Design review of a nanobody against a Salinisphaera DUF86 protein

The target was a DUF86 domain-containing protein from Salinisphaera, and the site was a mostly helical surface with a few adjoining loop residues.

Target sequence: MTRRPETYIYDALQAANAIEAFVVGQGYADYQESALLRSAVERQFEIIGEALNRLRQLDVELFARVRGGRQAIGLRNILIHGYASVDDAIVWATLEQDLPLMQVDLETLIASNPSDQ

Starting nanobody sequence: EVQLQASGGGFVQPGGSLRLSCAASGYTKRFAVMGWFRQAPGKEREFVSAIVTEGGGTTYYADSVKGRFTISRDNSKNTVYLQMNSLRAEDTATYYCAPAGLFAIFFGEAYSPYWGQGTQVTVSS

The site comprised target Y28 and residues between R67 and D105, mixing nonpolar side chains such as L75 and I90 with polar ones such as Q71 and E96. The starting nanobody met it through all three CDR loops and framework residue Y60. Numbering runs sequentially along each chain and follows no antibody scheme. Every structure and binding verdict here came from computation, not experiment.

Trial 1 combined E54A in CDR2 with L102F in CDR3 and was predicted to strengthen binding greatly over the start. Binder E54 had rested against target Y28, whereas the alanine found no steady partner. Binder L102 had touched target L75 and I90, with a backbone hydrogen bond to T94. The phenylalanine kept these and added packing against G74, I78 and T94. The larger ring probably filled this mostly nonpolar patch better, although the trial could not apportion the gain between the mutations. Both were carried forward in the current lead.

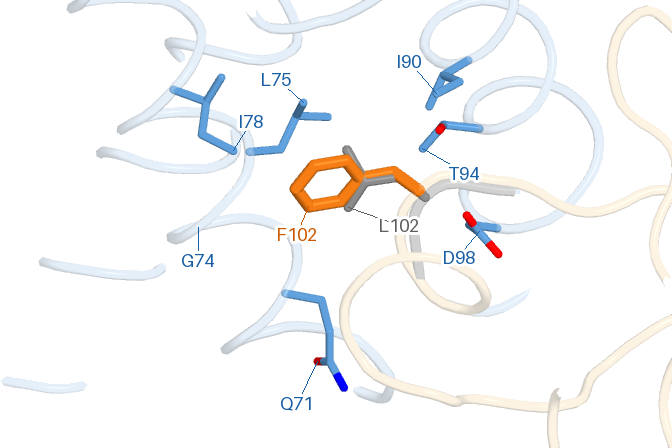
Binder L102F, with the old side chain in gray, the new one in orange and target residues including L75, I78, I90 and T94 in blue. Here and below, any dashes link polar atoms that lie close in one sampled model; the text counts only contacts that most of the models share.

Trial 2 paired the CDR3 mutations F103L and F107Y, which together were predicted to weaken binding. Binder F103 had lain against target G68, Q71, A72, T94, D98 and M102. Leucine preserved the backbone hydrogen bond to D98 but no longer reached A72, T94 or M102. Binder Y107 held target Q71 and lost G74, while binder F102 also lost G74 and binder V33 lost target I90. A less well filled space at 103 was a plausible cause, and the pair was set aside.

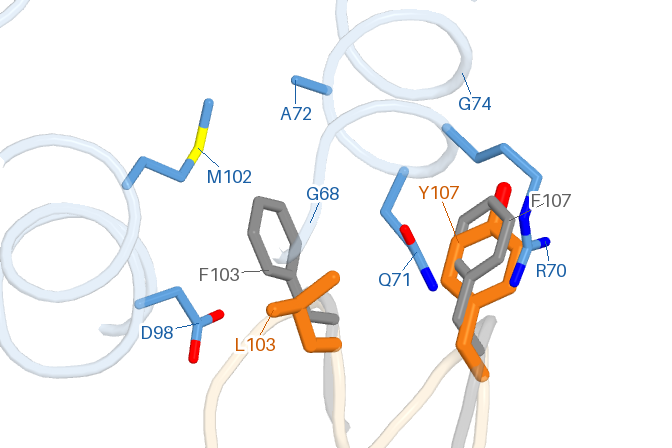
Binder F103L and F107Y, shown with target G68, R70, Q71, A72, G74, D98 and M102.

In trial 3, K29N in CDR1 was predicted to leave binding about the same. The lysine had formed a salt bridge with target E96, and the asparagine made no lasting contact. The bridge apparently contributed little, as is common where water competes for the charges. The current lead kept K29.

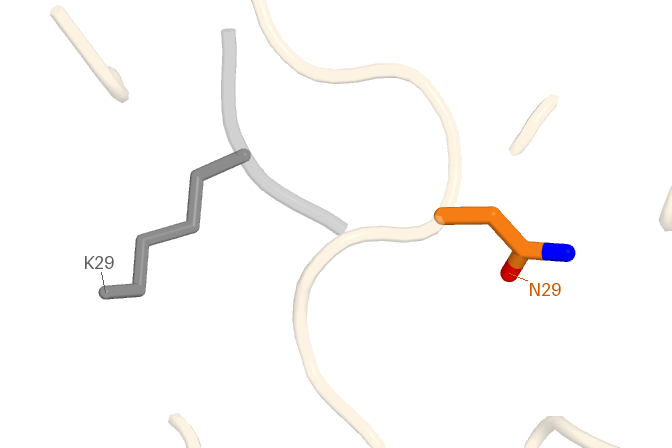
Binder K29N, with the old binder laid onto the new pose and no target residue near enough to draw.

Trial 4 made F107Y alone, and it was predicted to strengthen binding. The phenylalanine had contacted target Q71 and G74, while the tyrosine lay against R70 and Q71. A ring bearing a hydroxyl may have suited those polar neighbours better. Y107 joined the current lead, and the result pointed to F103L as the likely liability in trial 2.

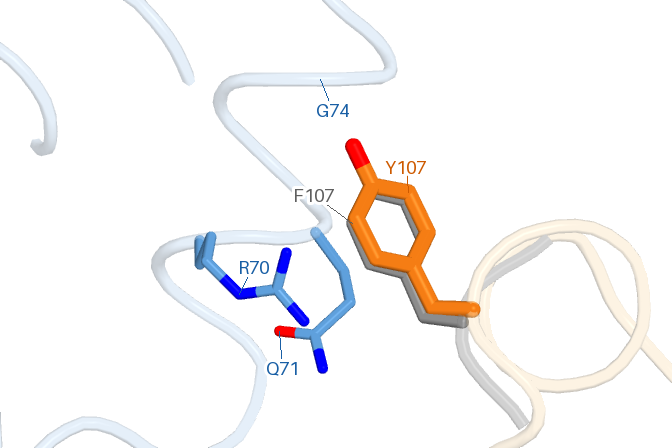
Binder F107Y beside target R70, Q71 and G74.

Y107L, in trial 5, was predicted to weaken binding sharply. Leucine retained target Q71 but lost R70. Elsewhere, binder F102 lost target G74 and binder F103 lost target T94, although binder K29 regained a salt bridge to target E96. These shifts suggested that the flat ring at 107 helped seat the rest of CDR3 in a way that a shorter, branched side chain could not. Y107 stayed.

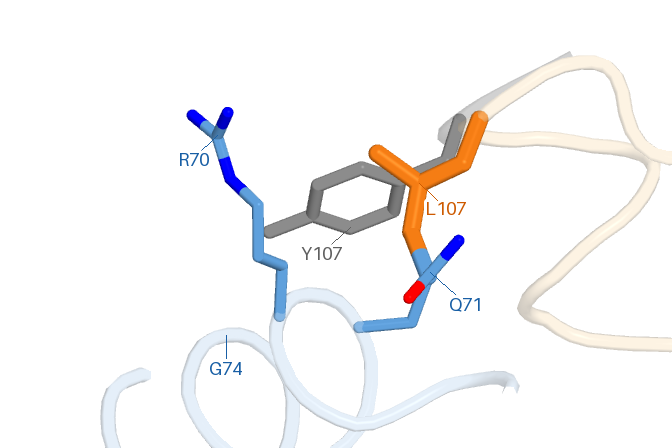
Binder Y107L beside target R70, Q71 and G74.

Trial 6 introduced F102L and Y111F in CDR3 and was predicted to weaken binding greatly. Leucine at 102 gave up target G74, L75 and I78 and the backbone hydrogen bond to T94, keeping the one to D98. Binder Y111 had leaned on target Q97 and L101, but phenylalanine only grazed L101. Binder F103 also lost target A72 and T94, and binder F106 lost target I90. The result fitted a need for the larger ring at 102, though Y111F could have shared the blame. Neither mutation was kept.

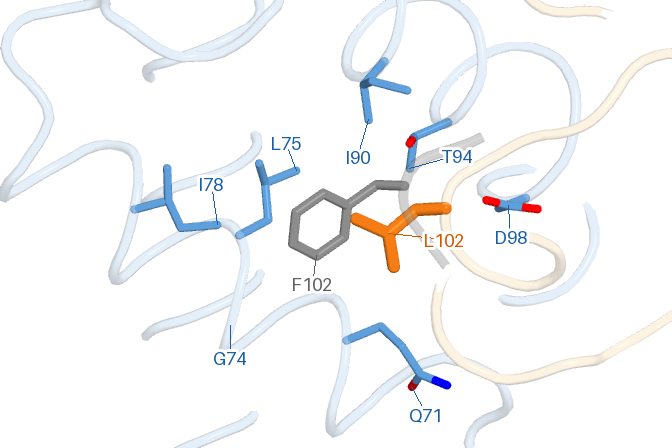
Binder F102L among target residues including G74, L75, I78, I90 and T94.

With F103H, trial 7 was predicted to weaken binding by a wide margin. The phenylalanine had spanned the site from target G68 to M102, but the variant could not be placed reliably, so its contacts were unknown. Histidine is smaller and more polar, and was probably a poor substitute in that closely packed position. The current lead was unchanged.

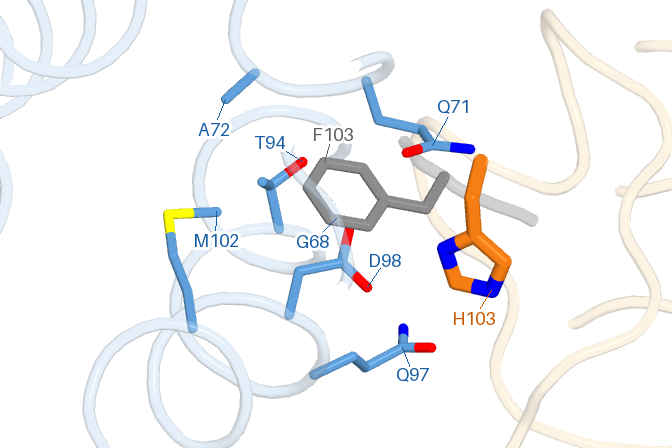
Binder F103H with target residues including G68, Q71, A72, D98 and M102.

Trial 8 made V33D in CDR1, which was predicted to weaken binding severely. The valine had sat against target A89, I90 and A93, and the variant had no dependable pose. Those target side chains offer a carboxylate no hydrogen bonds, so the cost of burying a charge among them was a likely explanation. V33 was retained.

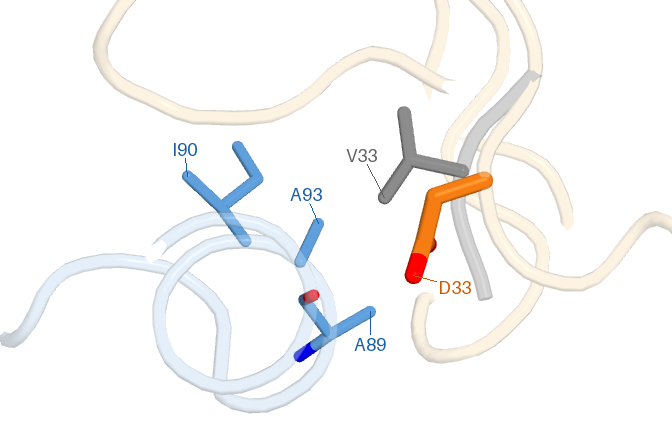
Binder V33D laid onto the earlier design's pose, near target A89, I90 and A93.

The CDR3 mutations G101S and F102M made up trial 9 and were predicted to weaken binding greatly. Binder G101 had lightly brushed target I90, A93, T94 and D98, next to the extensive packing of binder F102. No trustworthy arrangement emerged for the variant. Serine may have crowded a tight spot, or flexible methionine may have replaced the ring poorly, but the two effects could not be separated. Both mutations were dropped.

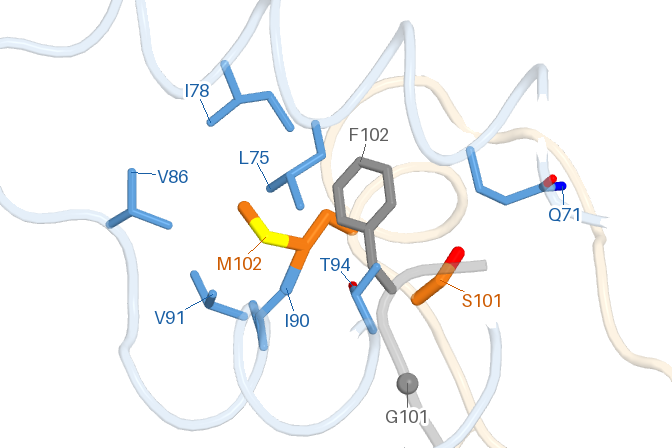
Binder G101S and F102M with target residues including L75, I78, V86, I90 and T94.

Trial 10, I105Y in CDR3, was predicted to weaken binding substantially. Both side chains touched target I90, and the only other difference was a new contact between binder Y111 and target R67. The contacts did not explain the loss, and I105 remained.

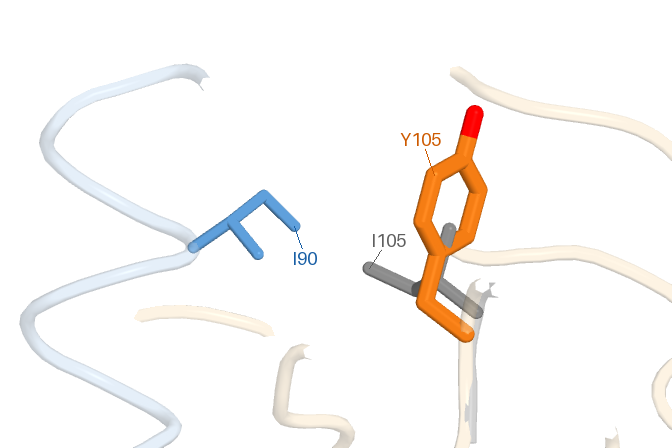
Binder I105Y next to target I90.

In trial 11, Y111R was predicted to strengthen binding. The tyrosine had contacted target Q97 and L101, whereas the arginine lay along R67 and L101. This brought like charges close together, so charge pairing with R67 could not explain the gain. Arginines can stack against each other, and the long side chain may have packed well enough to offset the repulsion. R111 entered the current lead.

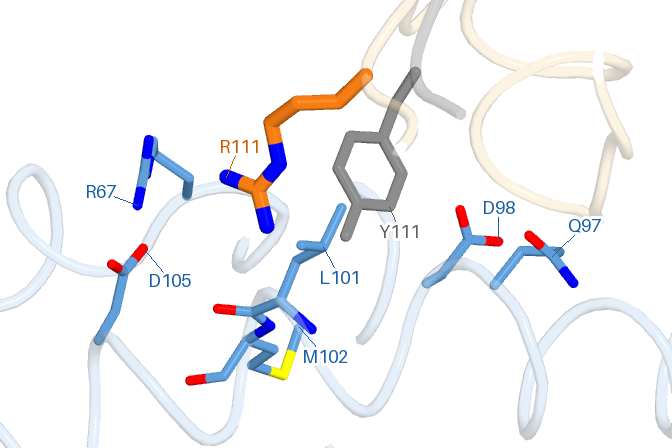
Binder Y111R with target residues including R67, Q97, L101 and D105.

Trial 12 combined F103Y and A110V in CDR3, and the pair was predicted to weaken binding sharply. Tyrosine reproduced the contacts of binder F103, and neither residue at 110 engaged the target steadily. However, binder I105 and F106 both lost target I90. Either the added hydroxyl or the bulkier valine might have shifted the loop, and neither was carried forward.

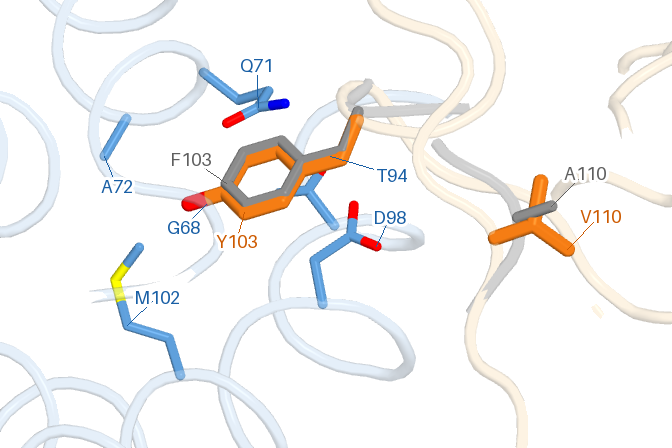
Binder F103Y and A110V, shown with target G68, Q71, A72, T94, D98 and M102.

R111F, in trial 13, was predicted to weaken binding. Phenylalanine still touched target R67 and L101, the like-charge pairing was gone, and binder Y114 gained a contact with target Q97. These contacts gave no clear reason for the loss, but arginine had now fared better than both aromatic residues at 111, and it stayed.

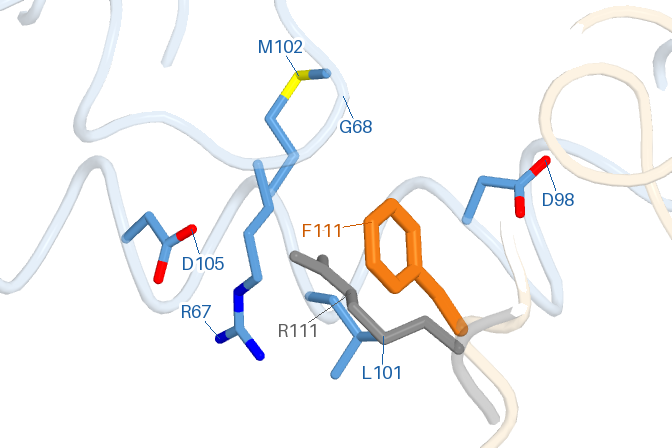
Binder R111F with target residues including R67, L101 and D105.

Trial 14 made P99N and F103R in CDR3 and was predicted to weaken binding greatly. Binder P99 had only skimmed target Q97, while binder F103 had been closely surrounded. The variant could not be positioned with confidence. Arginine may have fitted the ring's space badly despite the nearby target D98, and losing the proline may have changed the loop's shape. The current lead kept both original residues.

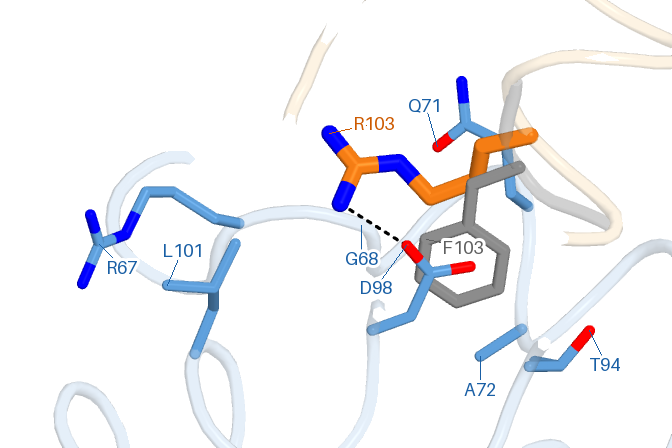
Binder F103R among target residues including R67, G68, Q71, T94 and D98.

Trial 15 tested P99G alone, which was predicted to weaken binding severely. The proline's contact with target Q97 had been marginal, yet the glycine variant had no reliable pose. Proline restricts the backbone and glycine frees it, so P99 probably mattered by shaping CDR3. This also left open how much of the loss in trial 14 belonged to F103R. P99 was kept.

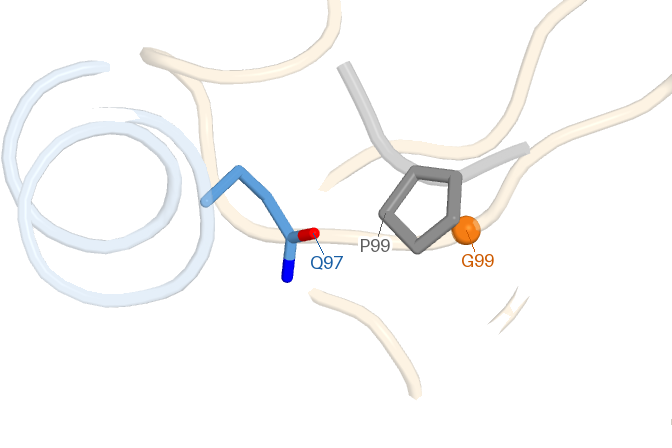
Binder P99G laid onto the earlier design's pose, near target Q97.

The best design overall came from trial 11 and carried E54A, L102F, F107Y and Y111R. Together these were predicted to strengthen binding greatly over the start, and the interface was modelled with confidence.

Final nanobody sequence: EVQLQASGGGFVQPGGSLRLSCAASGYTKRFAVMGWFRQAPGKEREFVSAIVTAGGGTTYYADSVKGRFTISRDNSKNTVYLQMNSLRAEDTATYYCAPAGFFAIFYGEARSPYWGQGTQVTVSS

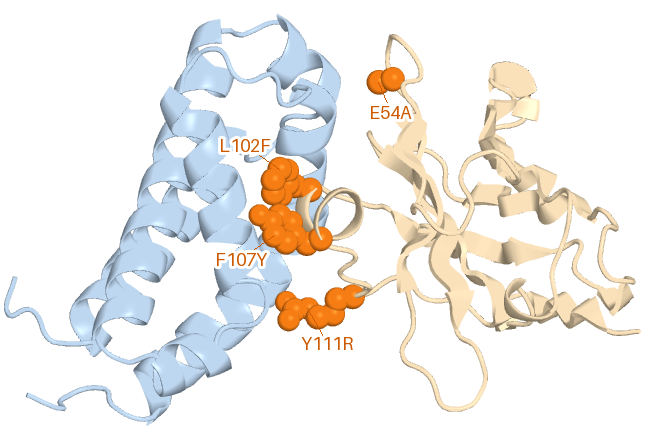
The whole final complex, with the target in pale blue, the binder in pale orange and the side chains that differ from the start as orange spheres.

The predictions favored an interface centred on phenylalanines at binder positions 102 and 103. In the final model, F102 covered target G74, L75, I78, V86, I90 and T94, while F103 covered G68, Q71, A72, T94, D98 and M102. Backbone hydrogen bonds tied this segment to target T94 and D98. Binder V33, Y60, I105 and F106 gathered around target I90, and binder A32 and V52 met target A89, forming a largely nonpolar flank.

At the more polar part of the site, the predictions preferred tyrosine at binder 107, beside target Q71, and arginine at binder 111, against target R67 and L101. Binder E109 hydrogen bonded to Q71 but was never varied. Some contacts were changeable: in the final model, binder Y107 no longer touched target R70, and binder A54 did touch target Y28. The value of A54 alone was untested, and binder K29 appeared dispensable.

The predictions therefore favored keeping both central phenylalanines, Y107, R111, a small nonpolar residue at 33, isoleucine at 105 and proline at 99. They disfavored aspartate at 33, glycine at 99, histidine at 103, tyrosine at 105 and leucine at 107. Every other variant that replaced F102 or F103 also fared worse, as did those altering G101 or A110, though that evidence came only from paired mutations.